The surface covered by this nanobody lay on a bacterial carrier domain-containing protein, where short helices and their neighboring loops presented hydrophobic side chains among serines, an aspartate and exposed backbone groups. All structures and binding effects described here were computed, and none was tested by experiment.

Target sequence: MLTQDAIHGIILQALNNINDERGPDEQLVVGLDTRLFGADAVLDSLSLVSVIVDVEAAVSDASGREISLTDDRAMSQPVSPFTDVNALTAYIQQLLSE

Starting nanobody: QVQLVESGGGLAQAGGSLRLSCAASGRTISTFTMAWFRQPPGKEREFVAAGSRSGGSTYYADSVKGRFTISRDNAKNTVYLQMNSLKPEDTAVYYCAANYLPYLREEGFADYWGQGTQVTVSS

In silico complex, binder last:
Amino acid sequence: MLTQDAIHGIILQALNNINDERGPDEQLVVGLDTRLFGADAVLDSLSLVSVIVDVEAAVSDASGREISLTDDRAMSQPVSPFTDVNALTAYIQQLLSE
Amino acid sequence: QVQLVESGGGLAQAGGSLRLSCAASGRTISTFTMAWFRQPPGKEREFVAAGSRSGGSTYYADSVKGRFTISRDNAKNTVYLQMNSLKPEDTAVYYCAANYLPYLREEGFADYWGQGTQVTVSS
């Protein structure tokens, strides 16, 4: 089973890959408290979907399990899985434990 | 440019019904999670209902569950809110919202907003 640190690394790498597509004045500050989406976030939801797809693929490869971060189960979560890196990590751990 | 336009608001009596419409343009609603929010007088905007991109999953605030139904018609590119058993506390400006995520239950998660339509429920 993937560790929390491994999942953090996967997410942070996917966020850093977005920076490869951005100019020097548009670089995201990437960390565990990075707001992925919401009022203070720097990503729109379409950009976040691209990150999520990359994370989904990397987690599936590393864990040997097929998980989906984009299916409808996200709608019923008690808290948003997409607020920040910690929230997304917790959601990934939940899906892997099932 | 994605635009959302609400209609169907108005005056209703307690126990009555209204149907709100949200017509989308610029992109098909099949790409969006669509949601309704409302702002009661003097209060912050609050979540009402959401429907998944596929249309297969819905979620409702507890205060409207069983009375309100969100639905969509992809051919008309329109989302609806059927409001039954209306109460005075349902009085608010109702807003349509959309994003590309499989989650839209908090207003900070909306990419697109309509202008709002007033619903007033008298006792």

Residues are numbered sequentially along each chain, without an antibody numbering scheme. Each variant was made from the parent, the best design up to that point, and all substitutions were in the nanobody.

## Variant 1: CDR2 and CDR3

With S52G+L101Y, computed binding went down sharply. In the parent, Ser52 of CDR2 hydrogen-bonded to target Asp72, while Leu101 of CDR3 nestled among target Phe37, Ser45, Leu48 and Phe82. The variant could not be placed reliably on the target. Losing the serine hydroxyl, crowding a largely hydrophobic site with tyrosine, or both could have been responsible.

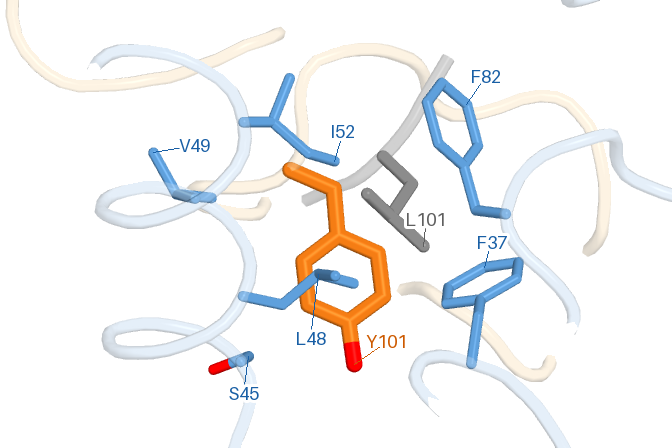
L101Y is shown with the old side chain gray, the new one orange, and target residues including Phe37, Leu48 and Phe82 blue. Throughout, dashed lines are the polar contacts of just the one model drawn; a bond that most other predictions lack is treated as absent in the text.

## Variant 2: along CDR3

The predicted effect of N99K+L101Y+G108L was strongly negative. The parent's Asn99 had only grazed target Phe37 and Ser45, as Gly108 had target Gly38 and Ala39. Again no dependable binding arrangement emerged. Tyr101 was the shared suspect, although it had not been tested alone.

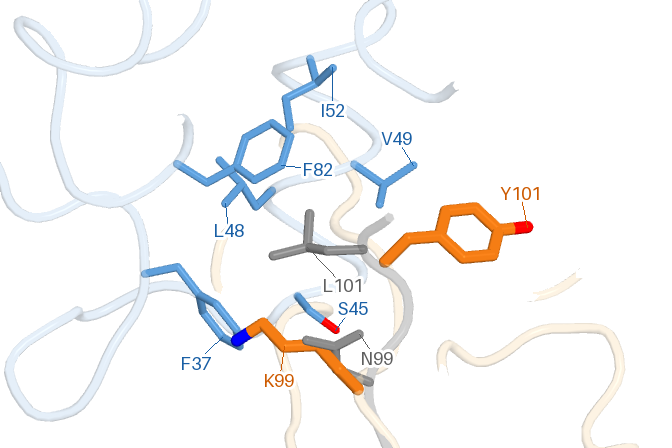
L101Y and N99K are overlaid on the parent's pose near target Phe37, Ser45 and Phe82.

## Variant 3: positions 53 and 101

R53E+L101I left predicted affinity about level, and the parent was kept. Ile101 touched the same four target residues as leucine, whereas Glu53 gave up arginine's hydrogen bond to the backbone of target Thr70. Both changes seemed tolerable, unless their effects canceled.

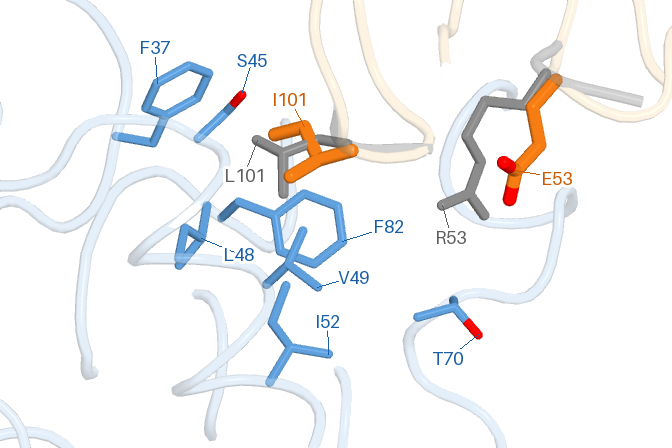
L101I and R53E appear with target Phe37, Leu48, Thr70 and Phe82.

## Variant 4: positions 57 and 103

S57Q+Y103L made predicted affinity fall steeply. The parent's Ser57 had hydrogen-bonded to target Asp72, and its Tyr103 had rested against target Met75, Ser80 and Phe82. The new complex was too uncertain to show which change mattered.

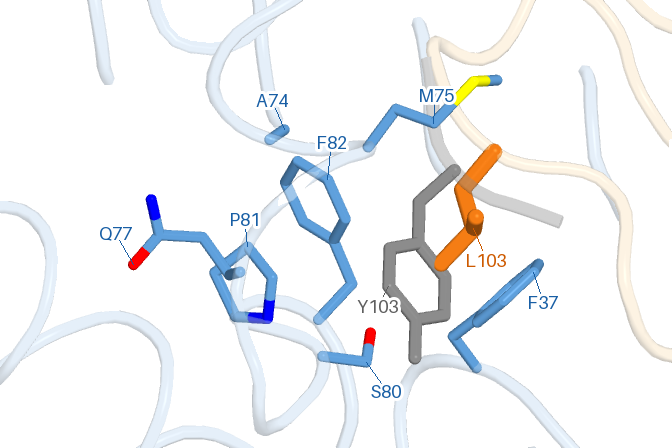
Y103L is shown beside target Met75, Ser80 and Phe82.

## Variant 5: positions 108 and 109

With G108E+F109E, computed binding went up, and this variant became the parent. Glu108 lay against target Gly38 and Ala39, which glycine had scarcely reached. Glu109 retained phenylalanine's contact with target Phe37 but not those with Gly38 and Ser80.

Elsewhere, the nanobody's Leu101 reached target Val49, and Tyr103 gained a contact with target Phe37 and a hydrogen bond to the Gln77 backbone, although Ala50 and Arg105 stopped packing against target Met75. The glutamates may together have let CDR3 settle more favorably.

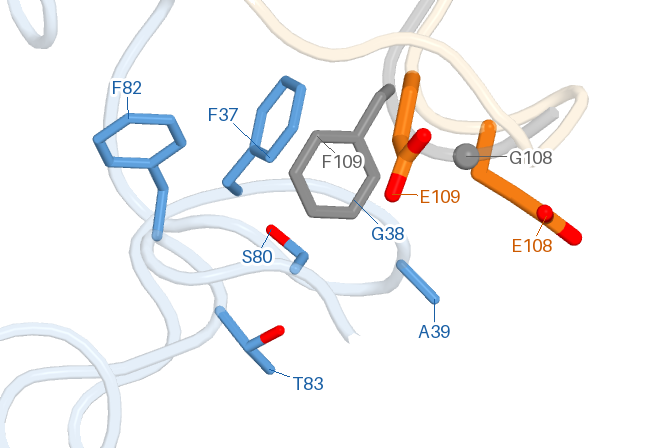
F109E and G108E appear with target Phe37, Gly38, Ala39 and Ser80.

## Variant 6: positions 103 and 109

Y103E+E109Y had a large negative predicted effect. The parent's Tyr103 touched target Phe37, Met75, Gln77 and Val79 through Phe82, and hydrogen-bonded to the backbones of Gln77 and Ser80. Glu103 covered much less of this surface, and the nanobody's Pro102 and Arg105 lost their hydrogen bonds to the target Met75 backbone. Tyr109 added hydrogen bonds to target Phe82 and Thr83, which apparently could not compensate.

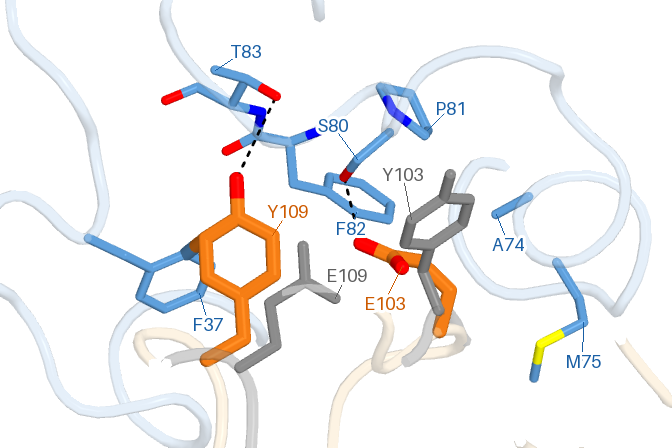
Y103E and E109Y are shown with target Met75, Ser80, Phe82 and Thr83.

## Variant 7: serine at 103

On its own, Y103S sent computed binding far down. Ser103 touched only target Phe82, and the same two hydrogen bonds to target Met75 disappeared. A hydroxyl on so short a side chain presumably could neither fill the ring's space nor reach its partners.

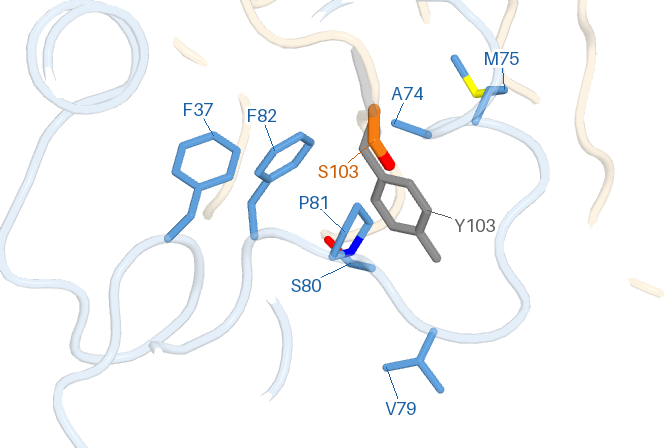
Y103S appears among target Phe37, Met75, Ser80 and Phe82.

## Variant 8: histidine at 103

Under Y103H, predicted affinity fell, though less than with serine. His103 kept the hydrogen bond to the target Gln77 backbone and contact with Ser80, but lost tyrosine's broader packing. A smaller polar ring seemed only a partial replacement.

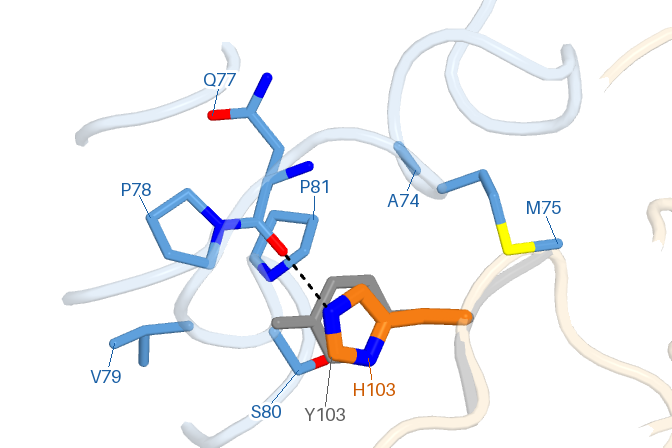
Y103H is shown near target Met75, Gln77 and Ser80.

## Variant 9: position 100

The predicted effect of Y100L was positive, and the substitution was carried forward. Leu100 leaned on target Leu46, as tyrosine had, and the nanobody's Ala50 regained contact with target Met75. A compact aliphatic side chain may have suited the helical Leu46 better, although the contacts hardly distinguished the two.

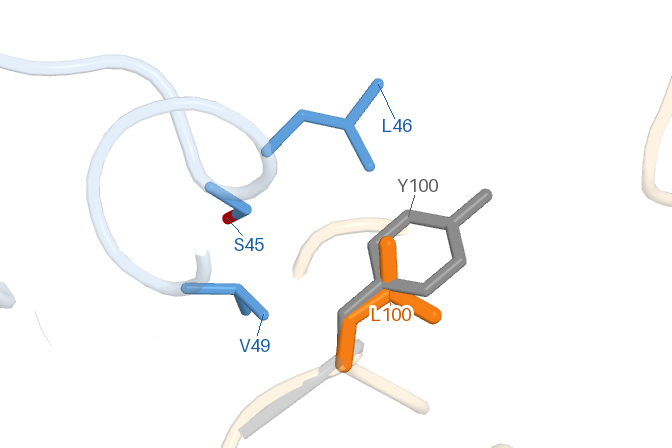
Y100L appears beside target Ser45, Leu46 and Val49.

## Variant 10: position 108

E108D left computed binding essentially unchanged, so the parent kept Glu108. Aspartate still met target Gly38 and Ala39, suggesting that either acid was long enough for this loop.

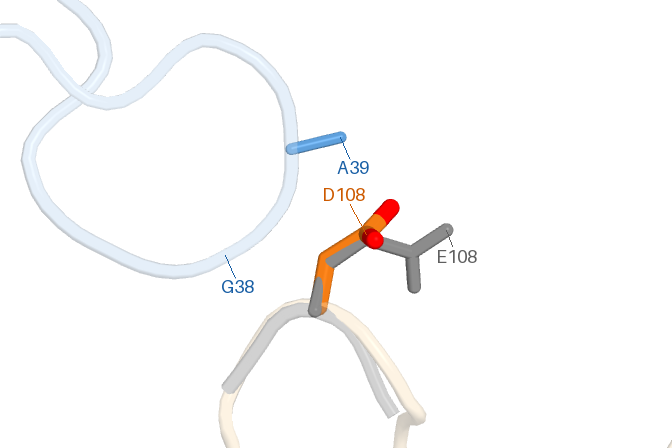
E108D is shown with target Gly38 and Ala39.

## Variant 11: CDR1 and CDR3

With T33V+Y103L, predicted affinity fell markedly. Val33 in CDR1 preserved threonine's contact with target Met75. Leu103, however, touched only target Phe37 and Ser80 and lacked tyrosine's hydrogen bonds, while the nanobody's Ala50, Ser57 and Pro102 lost interactions with target Met75. Hydrophobicity alone appeared insufficient at position 103.

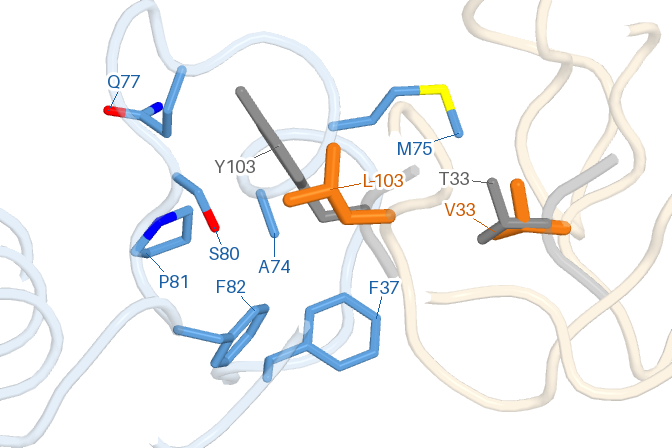
Y103L and T33V appear with target Phe37, Met75 and Ser80.

## Variant 12: positions 59 and 109

Y59V+E109V drove computed binding down substantially. Val59 engaged target Met75 more fully than tyrosine had, and Val109 touched target Gly38 as well as Phe37. Losses elsewhere may have outweighed these gains: Ser57 left target Met75, Leu101 left target Ser45, and Tyr103 lost its hydrogen bond to target Gln77.

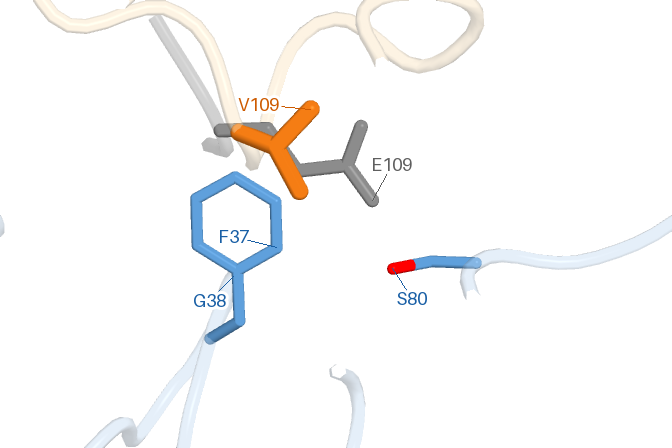
E109V is shown against target Phe37, Gly38 and Ser80.

## Variant 13: positions 33, 100 and 109

For T33A+L100Y+E109F, the predicted effect was heavily negative. Ala33 only skimmed target Met75. The restored Tyr100 added contact with target Ser45, and Phe109 with target Gly38 and Ser80, but Leu101 and Tyr103 parted from target Val49 and Phe37, respectively. Those two contacts had arrived with the glutamates, hinting that position 109 influenced the seating of CDR3.

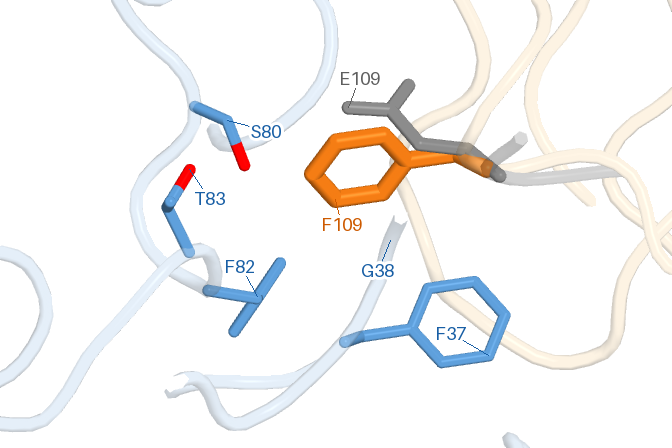
E109F appears with target Phe37, Gly38 and Ser80.

## Variant 14: positions 109 and 111

After E109S+D111N, predicted affinity fell a long way. Ser109 still touched target Phe37, and Asn111 kept aspartate's hydrogen bond to target Ser45, but Leu100 and Leu101 lost contact with target Leu46 and Ser45, respectively. Removing both negative charges may have shifted the loop, though neither substitution could be blamed individually.

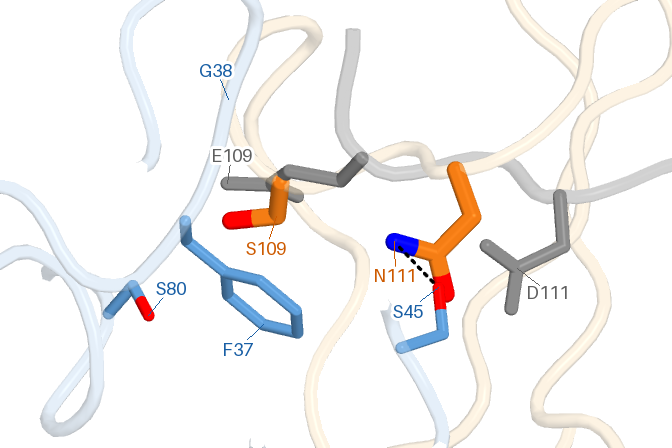
E109S and D111N are shown near target Phe37, Gly38 and Ser45.

## Variant 15: positions 101 and 103

L101F+Y103L brought computed binding down severely. Phe101 exchanged contact with target Ser45 for Phe82, while Leu103 held only target Ser80 and Phe82. The neighboring Leu100 lost target Leu46, and Pro102 lost its interactions with target Ala74 and Met75. A ring at 101 evidently did not make up for removing the one at 103.

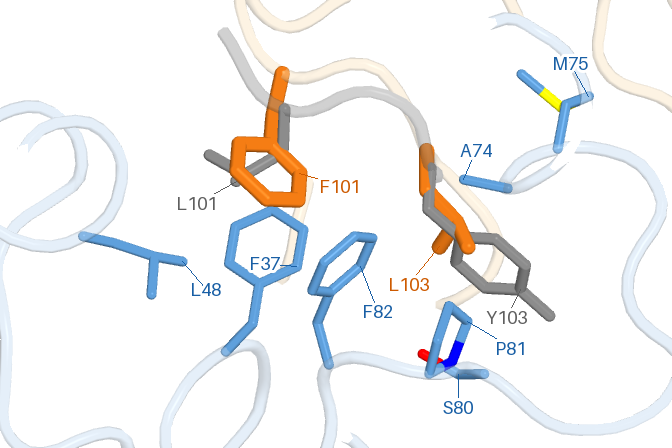
Y103L and L101F appear among target Phe37, Leu48, Ser80 and Phe82.

## Variant 16: positions 51, 101 and 104

With G51L+L101M+L104I, predicted affinity rose, giving a new parent. Met101 kept target Phe37 and Leu48 and traded Ser45 and Val49 for Phe82. Like their predecessors, Leu51 merely brushed target Met75 and Ile104 made no lasting target contact. Tyr103 gained target Ala74, while Pro102 lost its backbone hydrogen bond to target Met75, which was thus apparently dispensable. Flexible methionine may have fitted the hydrophobic site better, or the other substitutions may have shaped the loops.

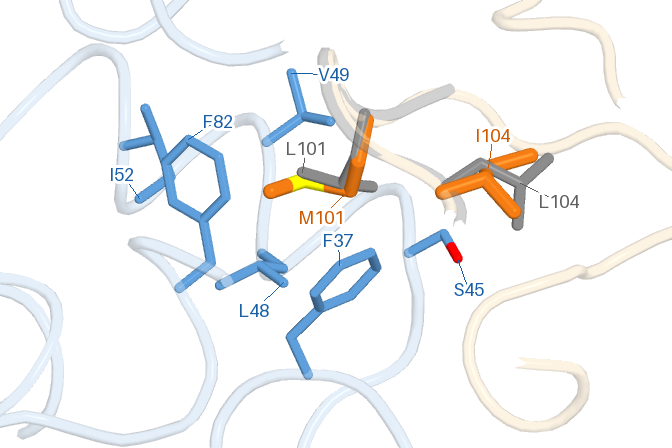
L101M and L104I are shown with target Phe37, Leu48 and Phe82.

## Variant 17: position 33

The predicted effect of T33V was roughly neutral, and the parent stood. Valine touched target Met75 just as the similarly shaped threonine had. Met101 gained target Val49 and Ile52, and Ser57 swapped contact with target Met75 for a hydrogen bond to Asp72, without net benefit. This pointed to Y103L as the likelier cause of the loss in variant 11.

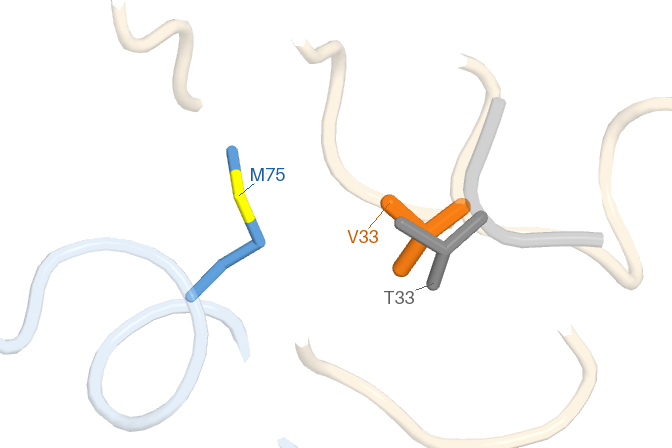
T33V appears beside target Met75.

## The resulting design

Variant 16 was the best overall, with predicted affinity far above that of the starting nanobody. It carried G51L+Y100L+L101M+L104I+G108E+F109E, and its interface was modeled with confidence.

Final nanobody: QVQLVESGGGLAQAGGSLRLSCAASGRTISTFTMAWFRQPPGKEREFVAALSRSGGSTYYADSVKGRFTISRDNAKNTVYLQMNSLKPEDTAVYYCAANLMPYIREEEEADYWGQGTQVTVSS

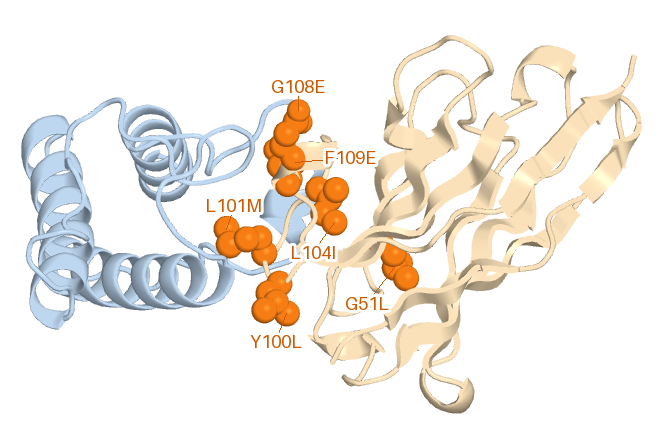
The final complex shows the target in pale blue and the nanobody in pale orange, with substituted side chains as orange spheres.

The predictions favored an interface built around the binder's Tyr103, which combined broad packing on target Phe37, Met75 and Phe82 with hydrogen bonds to the Gln77 and Ser80 backbones. Beside it they favored nonaromatic hydrophobic residues: leucine at 100 against target Leu46, and methionine, leucine or isoleucine at 101 against target Phe37 and Leu48. Acidic residues suited the flank, with glutamate or aspartate at 108, Glu109, and Asp111 bonded to target Ser45, although the last two were never varied alone. The best design also retained Pro102 against target Thr70, Ala74 and Phe82, Arg105 bonded to the target backbone, and CDR2 serines bonded to target Asp72.

Above all, the predictions argued against replacing Tyr103. On the weaker evidence of combined substitutions, they also disfavored aromatic rings at 101 and removing the charge at 109, even when the replacement made more contacts of its own.